The surface this nanobody covers is a patch of beta strands and neighbouring loops on the molybdopterin synthase sulfur carrier subunit from Pseudomonadota. It mixes phenylalanines, leucines and alanines with a few polar side chains, including a lysine, a histidine and a glutamate.

The target: MITVLYFARLKESLNYSTEEIDLPADVNTIALLKLHLAKRGEAWANLFNGQQTIRAAINHALVENNAAIKNGDEVAFFPPVTGG

The starting nanobody: EVQLVESGGGLVQPGGSLTLSCAASGFTDSTSRMAWYRQAPGKKRELVAGITLSGGTLYMDSVKGRFTISRDNAKNSVYLQMNSLRAEDTAVYYCATTDDDDIRAMKYDPLMNLWGQGTLVTVSS

All the structures and binding effects here come from computer prediction, and none is measured in a lab. Residues are numbered sequentially along each chain, without an antibody numbering scheme.

The starting binder meets the target through its CDR3 loop. Each step edits the best design so far, called the template, and a variant that does better takes its place.

True or false: does P110→A, in CDR3, favor binding relative to the starting design? True, the prediction improves. Proline rests against the target's L62 and F78, while alanine keeps only F78. A lost contact doesn't explain a gain, though removing the rigid proline ring may let the loop settle more comfortably. A110 joins the template.

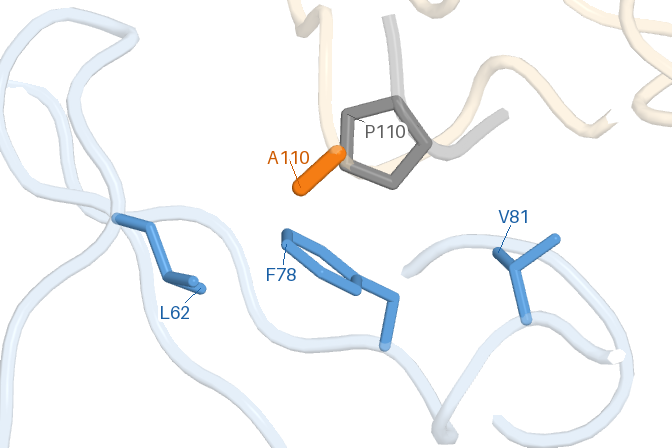
P110→A beside the target's L62, F78 and V81, with the old side chain in gray, the new one in orange and target residues in blue. Dashes in these pictures mark polar contacts in a single prediction; the text follows the consensus of the predictions, so the two can differ.

Does binding rise after K107→R in CDR3? No, it is predicted to stay about flat. Lysine and arginine both lie against the target's H60, and one long, positive side chain seems to serve as well as the other. The template keeps K107.

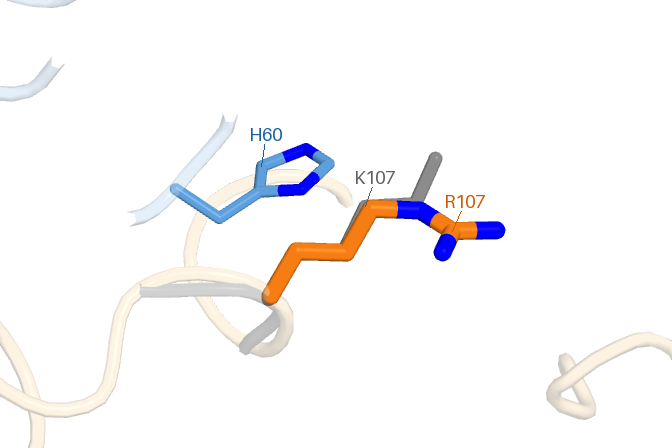
K107→R next to the target's H60.

How does D29→F in CDR1, together with K107→R and A110→E in CDR3, look for binding? Poor: modelled binding deteriorates. The template's K107 touches the target's H60, its A110 touches F78, and its D29 has no steady partner. The variant can't be placed reliably on the target. Since arginine is tolerated alone, suspicion falls on the other edits, perhaps on bringing a charged glutamate up to a hydrophobic ring. None is kept.

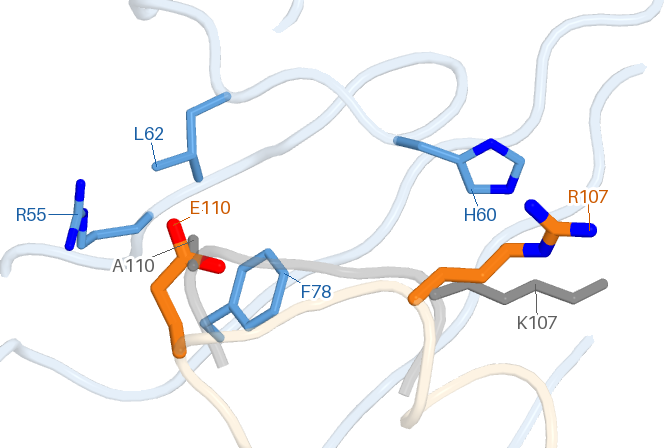
A110→E and K107→R with the target's R55, H60, L62 and F78.

Is the CDR3 combination D102→M, R104→W and K107→S neutral for binding? No, it is predicted to be highly detrimental. The original residues lean on the target's F7, L5 and H60 respectively, and with all of them replaced, no convincing complex forms in the model. Charge and size change together, so the cause can't be isolated. The template stands.

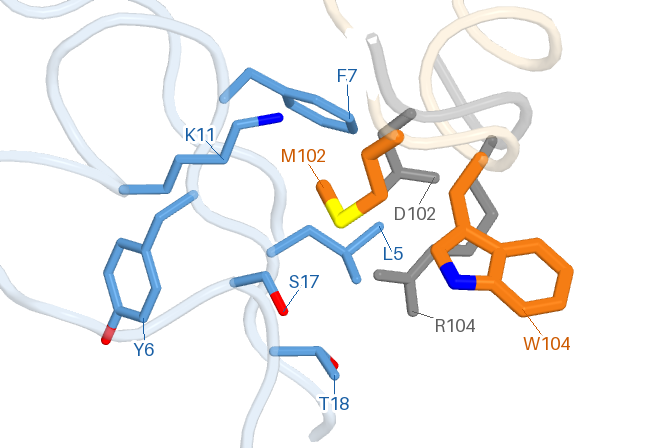
R104→W and D102→M near the target's L5, F7, K11 and S17.

True or false: would D101→T, K107→R and L111→N, all in CDR3, favor binding? False; they are expected to disfavor it strongly. In the template, D101 forms a salt bridge with the target's K11, and L111 covers the target's F7 and F78. The variant's position is uncertain. Threonine can't form that bridge and polar asparagine is a poor match for aromatic rings, so either could contribute. The edits are dropped.

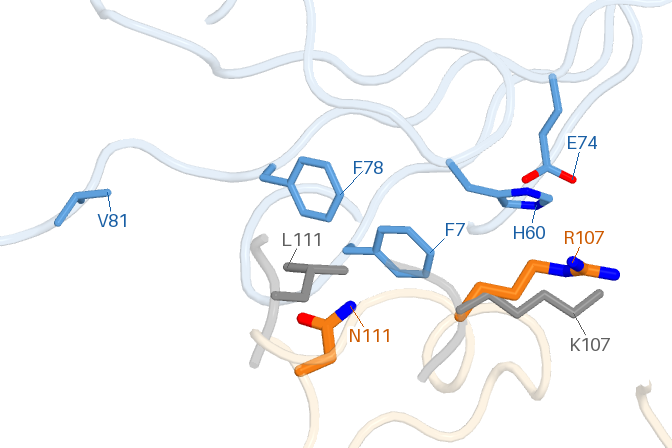
L111→N and K107→R with the target's F7, H60 and F78.

Does binding rise after the CDR3 edits Y108→V, L111→Y and N113→L? No, computed binding falls steeply. The binder's Y108 nestles among the target's F7, A57, H60 and A76 and hydrogen-bonds to E74, while its N113 only grazes the target's V81 and T82. The variant has no trustworthy placement. Valine lacks tyrosine's reach and hydroxyl, and a tyrosine at 111 may crowd the phenylalanines that leucine fits against. The template is unchanged.

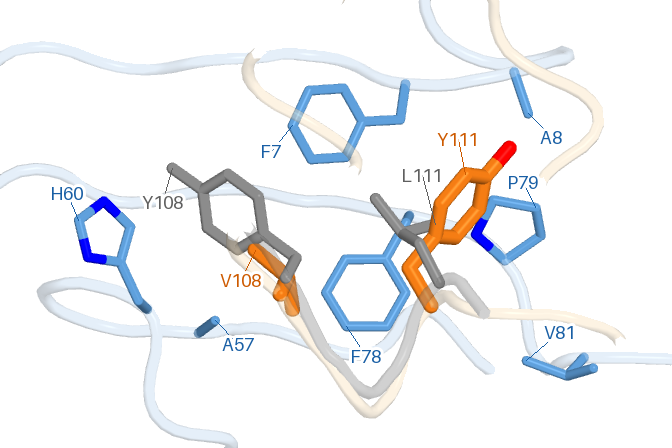
Y108→V and L111→Y among the target's F7, A57, H60 and F78.

How does T31→I in CDR1, with D99→S, D100→F and D109→P in CDR3, look for binding? Promising: predicted binding improves. The binder's D100 touches the target's F7, hydrogen-bonds to the backbone of A8 and pairs with K11. Phenylalanine trades these for nonpolar contact with the target's A8 and V81. The new P109 just brushes the target's H60, and positions 31 and 99 make no lasting contact before or after.

The rest of the loop adjusts as well. The salt bridge to the target's K11 passes from the binder's D101 to D102, and its R104 gains hydrogen bonds to the target backbone at Y6 and S17. The benefit may come from the new packing, this rearrangement or both, and no single edit can claim it. All four enter the template.

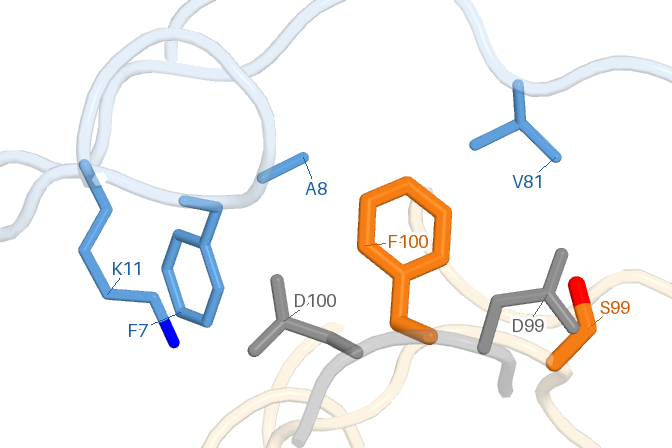
D100→F and D99→S with the target's F7, A8, K11 and V81.

Are D102→N, A105→G and Y108→T, in CDR3, neutral as far as binding goes? No, the model finds them very detrimental. Asparagine removes the charge that now pairs with the target's K11, glycine removes a methyl group that skims F7, and threonine is probably too short to fill the tyrosine's site. With no dependable structure for the variant, these losses can't be weighed against each other. None carries forward.

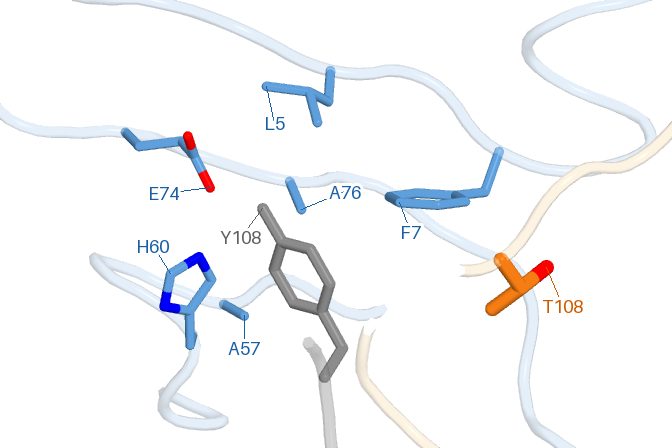
Y108→T, with the variant laid onto the earlier design's pose, among the target's F7, A57, H60, E74 and A76.

True or false: would Y108→N alone favor binding? False; predicted binding is far weaker, and the model no longer settles on how the proteins meet. This step isolates the tyrosine. Asparagine can form hydrogen bonds, but it presumably can't both fill the space among the target's F7, A57, H60 and A76 and reach E74. Y108 stays.

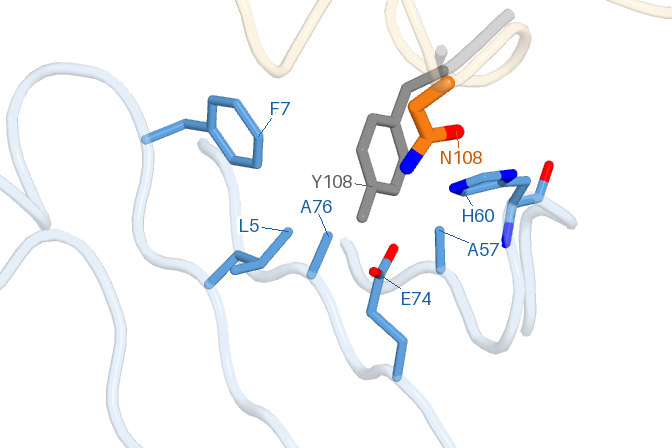
Y108→N with the target's F7, A57, H60, E74 and A76.

Does binding rise after R104→T? No, it drops sharply in the prediction. The binder's arginine stretches along the target's L5, F7 and S17 and hydrogen-bonds to the backbone of Y6 and S17, whereas threonine makes only glancing contact with L5 and F7. Arginine's length and hydrogen bonds apparently outweigh the cost of sitting near the target's K11, which is also positive. The template keeps R104.

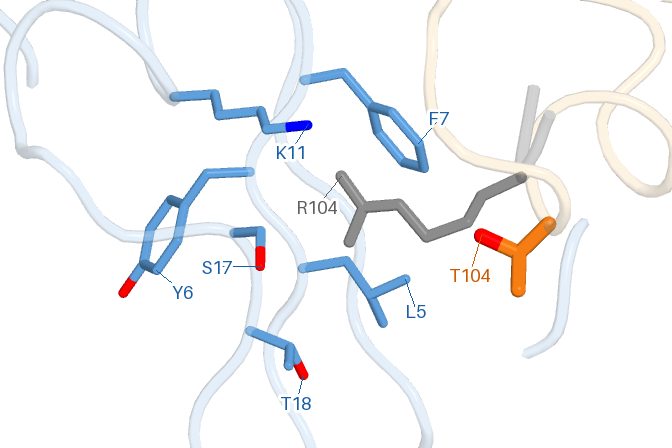
R104→T beside the target's L5, Y6, F7, K11 and S17.

How does S54→G in CDR2 look for binding? Unremarkable, with modelled binding about the same. Neither residue holds a contact with the target, so there seems little to gain or lose by removing the side chain. S54 remains.

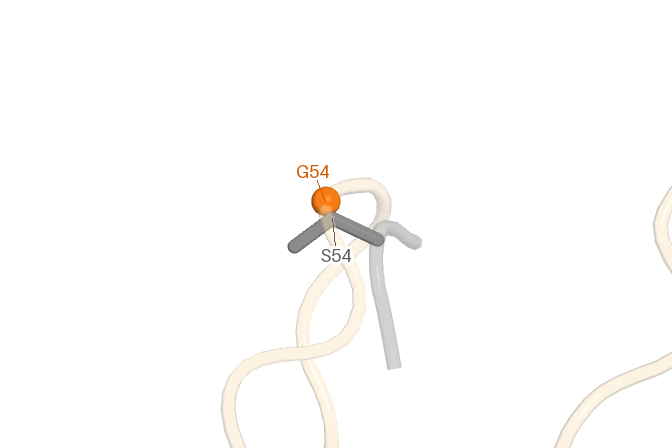
S54→G, with no target residue close enough to draw.

Is the CDR3 set D102→L, P109→V and L111→V a neutral change? No, it is computed to be severely detrimental, leaving the binding geometry unresolved. Leucine can't replace the salt bridge to the target's K11, and valine at 111 may fall short of its F7 and F78. The binder's P109 hardly meets the target, but could help shape the loop. Any of these might matter, and the template stays as it is.

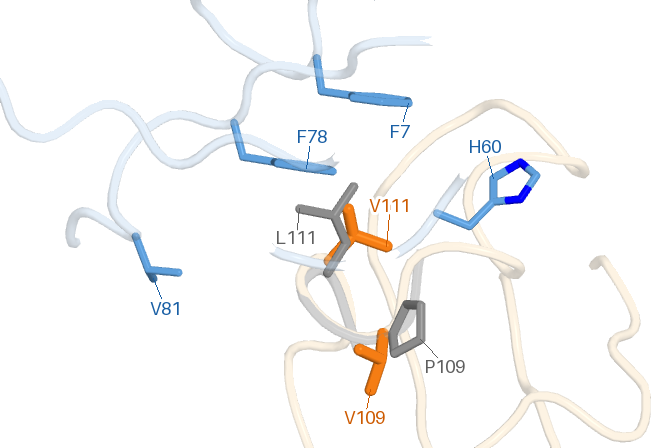
L111→V and P109→V near the target's F7, H60, F78 and V81.

True or false: would R104→N, K107→T and Y108→M favor binding? False; the prediction is much worse and offers no reliable complex. The edits shorten the side chains lying along the target's L5 and H60, and remove the ring whose hydroxyl reaches E74. Methionine is hydrophobic but can't reproduce that bond. The result fits the single edits at 104 and 108, and nothing is kept.

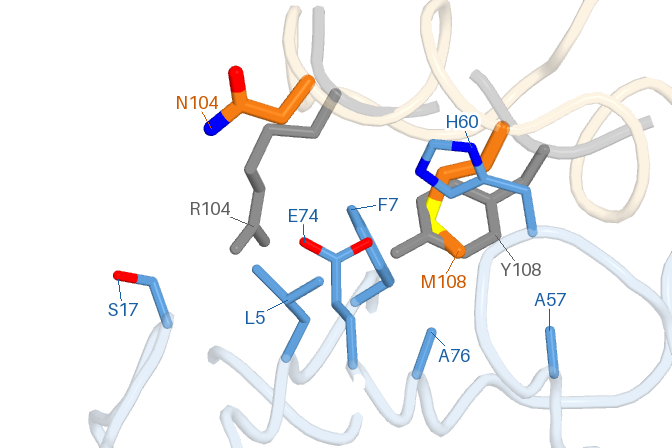
Y108→M and R104→N with the target's L5, F7, S17, H60 and E74.

Does binding rise after L111→M? Yes, it is predicted to rise. Methionine touches the target's F7 and F78, just as leucine does, and the binder's F100 now reaches F78 too. A flexible, unbranched side chain may mould to the rings better while leaving room for its neighbour. M111 goes into the template.

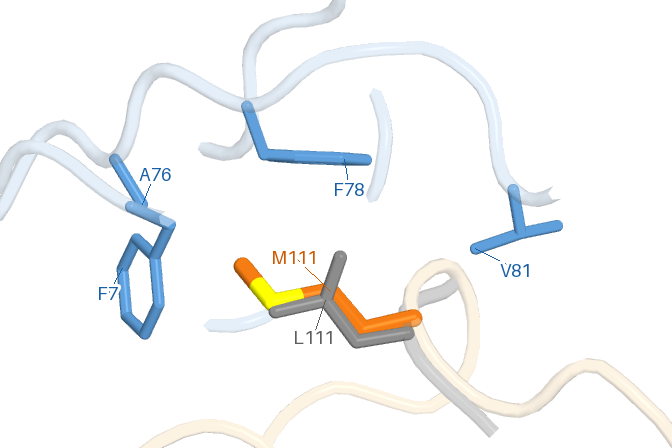
L111→M against the target's F7, A76, F78 and V81.

How do R33→N in CDR1, G56→S in CDR2 and M106→L in CDR3 look for binding? Promising: computed binding improves. None of these positions is in steady contact with the target before or after, so the contacts don't explain the gain. All three edits carry forward together.

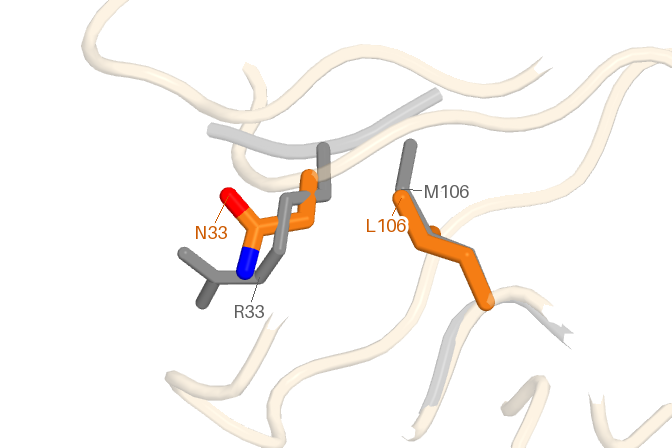
R33→N and M106→L, with no target residue near enough to show.

Is S32→N in CDR1 neutral as far as binding goes? Yes, essentially neutral in the model. One small polar residue replaces another, and neither engages the target in a lasting way. The template keeps S32.

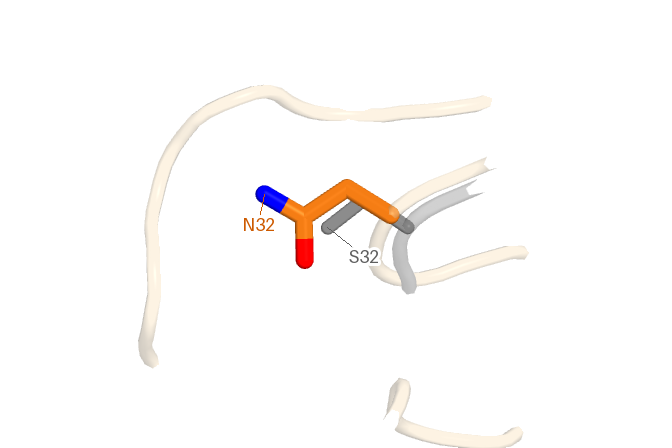
S32→N, with no target residue within drawing range.

True or false: would R104→S, K107→S and Y108→L favor binding? False; expected binding is far poorer, and the variant finds no clear place on the target. Serine probably can't span the distance that arginine covers to the target backbone, and offers less than lysine to its H60. Leucine has no hydroxyl for the target's E74. The edits are set aside.

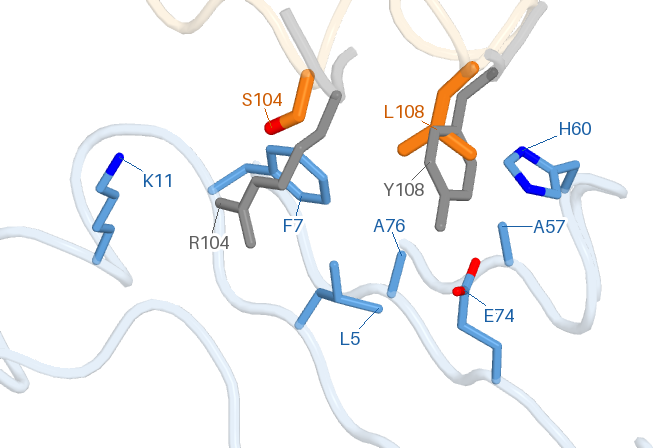
Y108→L and R104→S among the target's L5, F7, K11, H60 and E74.

Does binding rise after D102→L, R104→Y, Y108→F and N113→A? No, it is predicted to fall a long way, with no dependable bound structure. Phenylalanine keeps the ring at 108 but can't hydrogen-bond to the target's E74. The other edits remove the partner for its K11, replace the arginine along its backbone and trim a side chain resting on its V81. The value of the tyrosine hydroxyl alone therefore remains unknown, and the template holds.

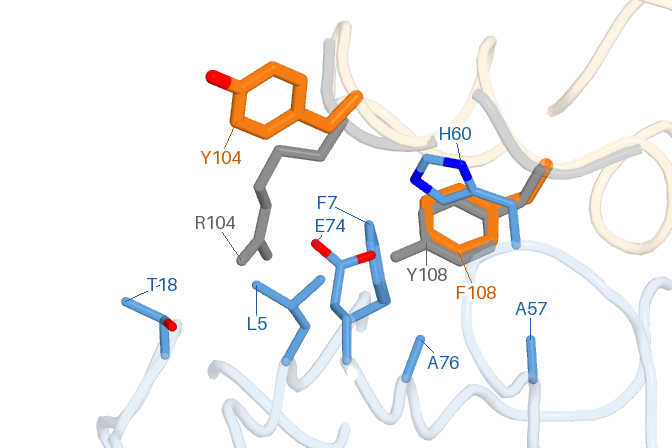
Y108→F and R104→Y with the target's L5, F7, H60, E74 and A76.

The best design overall is the template that carries T31→I, R33→N, G56→S, D99→S, D100→F, M106→L, D109→P, P110→A and L111→M. It is predicted to bind far better than the start, with a confidently modelled interface.

Its sequence: EVQLVESGGGLVQPGGSLTLSCAASGFTDSISNMAWYRQAPGKKRELVAGITLSGSTLYMDSVKGRFTISRDNAKNSVYLQMNSLRAEDTAVYYCATTSFDDIRALKYPAMMNLWGQGTLVTVSS

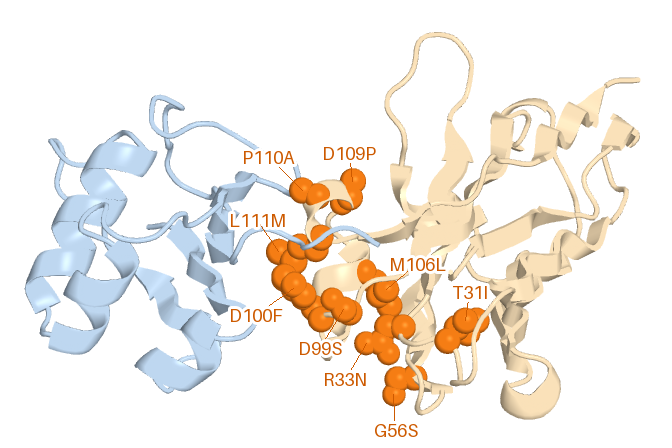
The whole final complex, with the target in pale blue, the binder in pale orange and side chains that differ from the start as orange spheres.

What the predictions favor against this target is a CDR3 that covers the hydrophobic patch around its F7 and F78 and makes polar bonds at the edges. The clearest evidence is for the binder's Y108, whose ring fills a site while its hydroxyl reaches the target's E74, and R104, which is long enough to bond to the target backbone at Y6 and S17. Single edits also favor a small alanine over proline at 110 and a flexible methionine over leucine at 111. At 107, lysine and arginine do about equally well against the target's H60.

With less certainty, because the evidence comes from combined edits, the models favor an aromatic residue at 100 near the target's V81 and an acidic one at 102 to pair with its K11. They disfavor combinations that remove that acid, put a glutamate at 110, or give 111 a polar, shorter or bulkier side chain. Above all, they argue against shortening R104 or replacing Y108, since every variant that does so is predicted to bind far worse.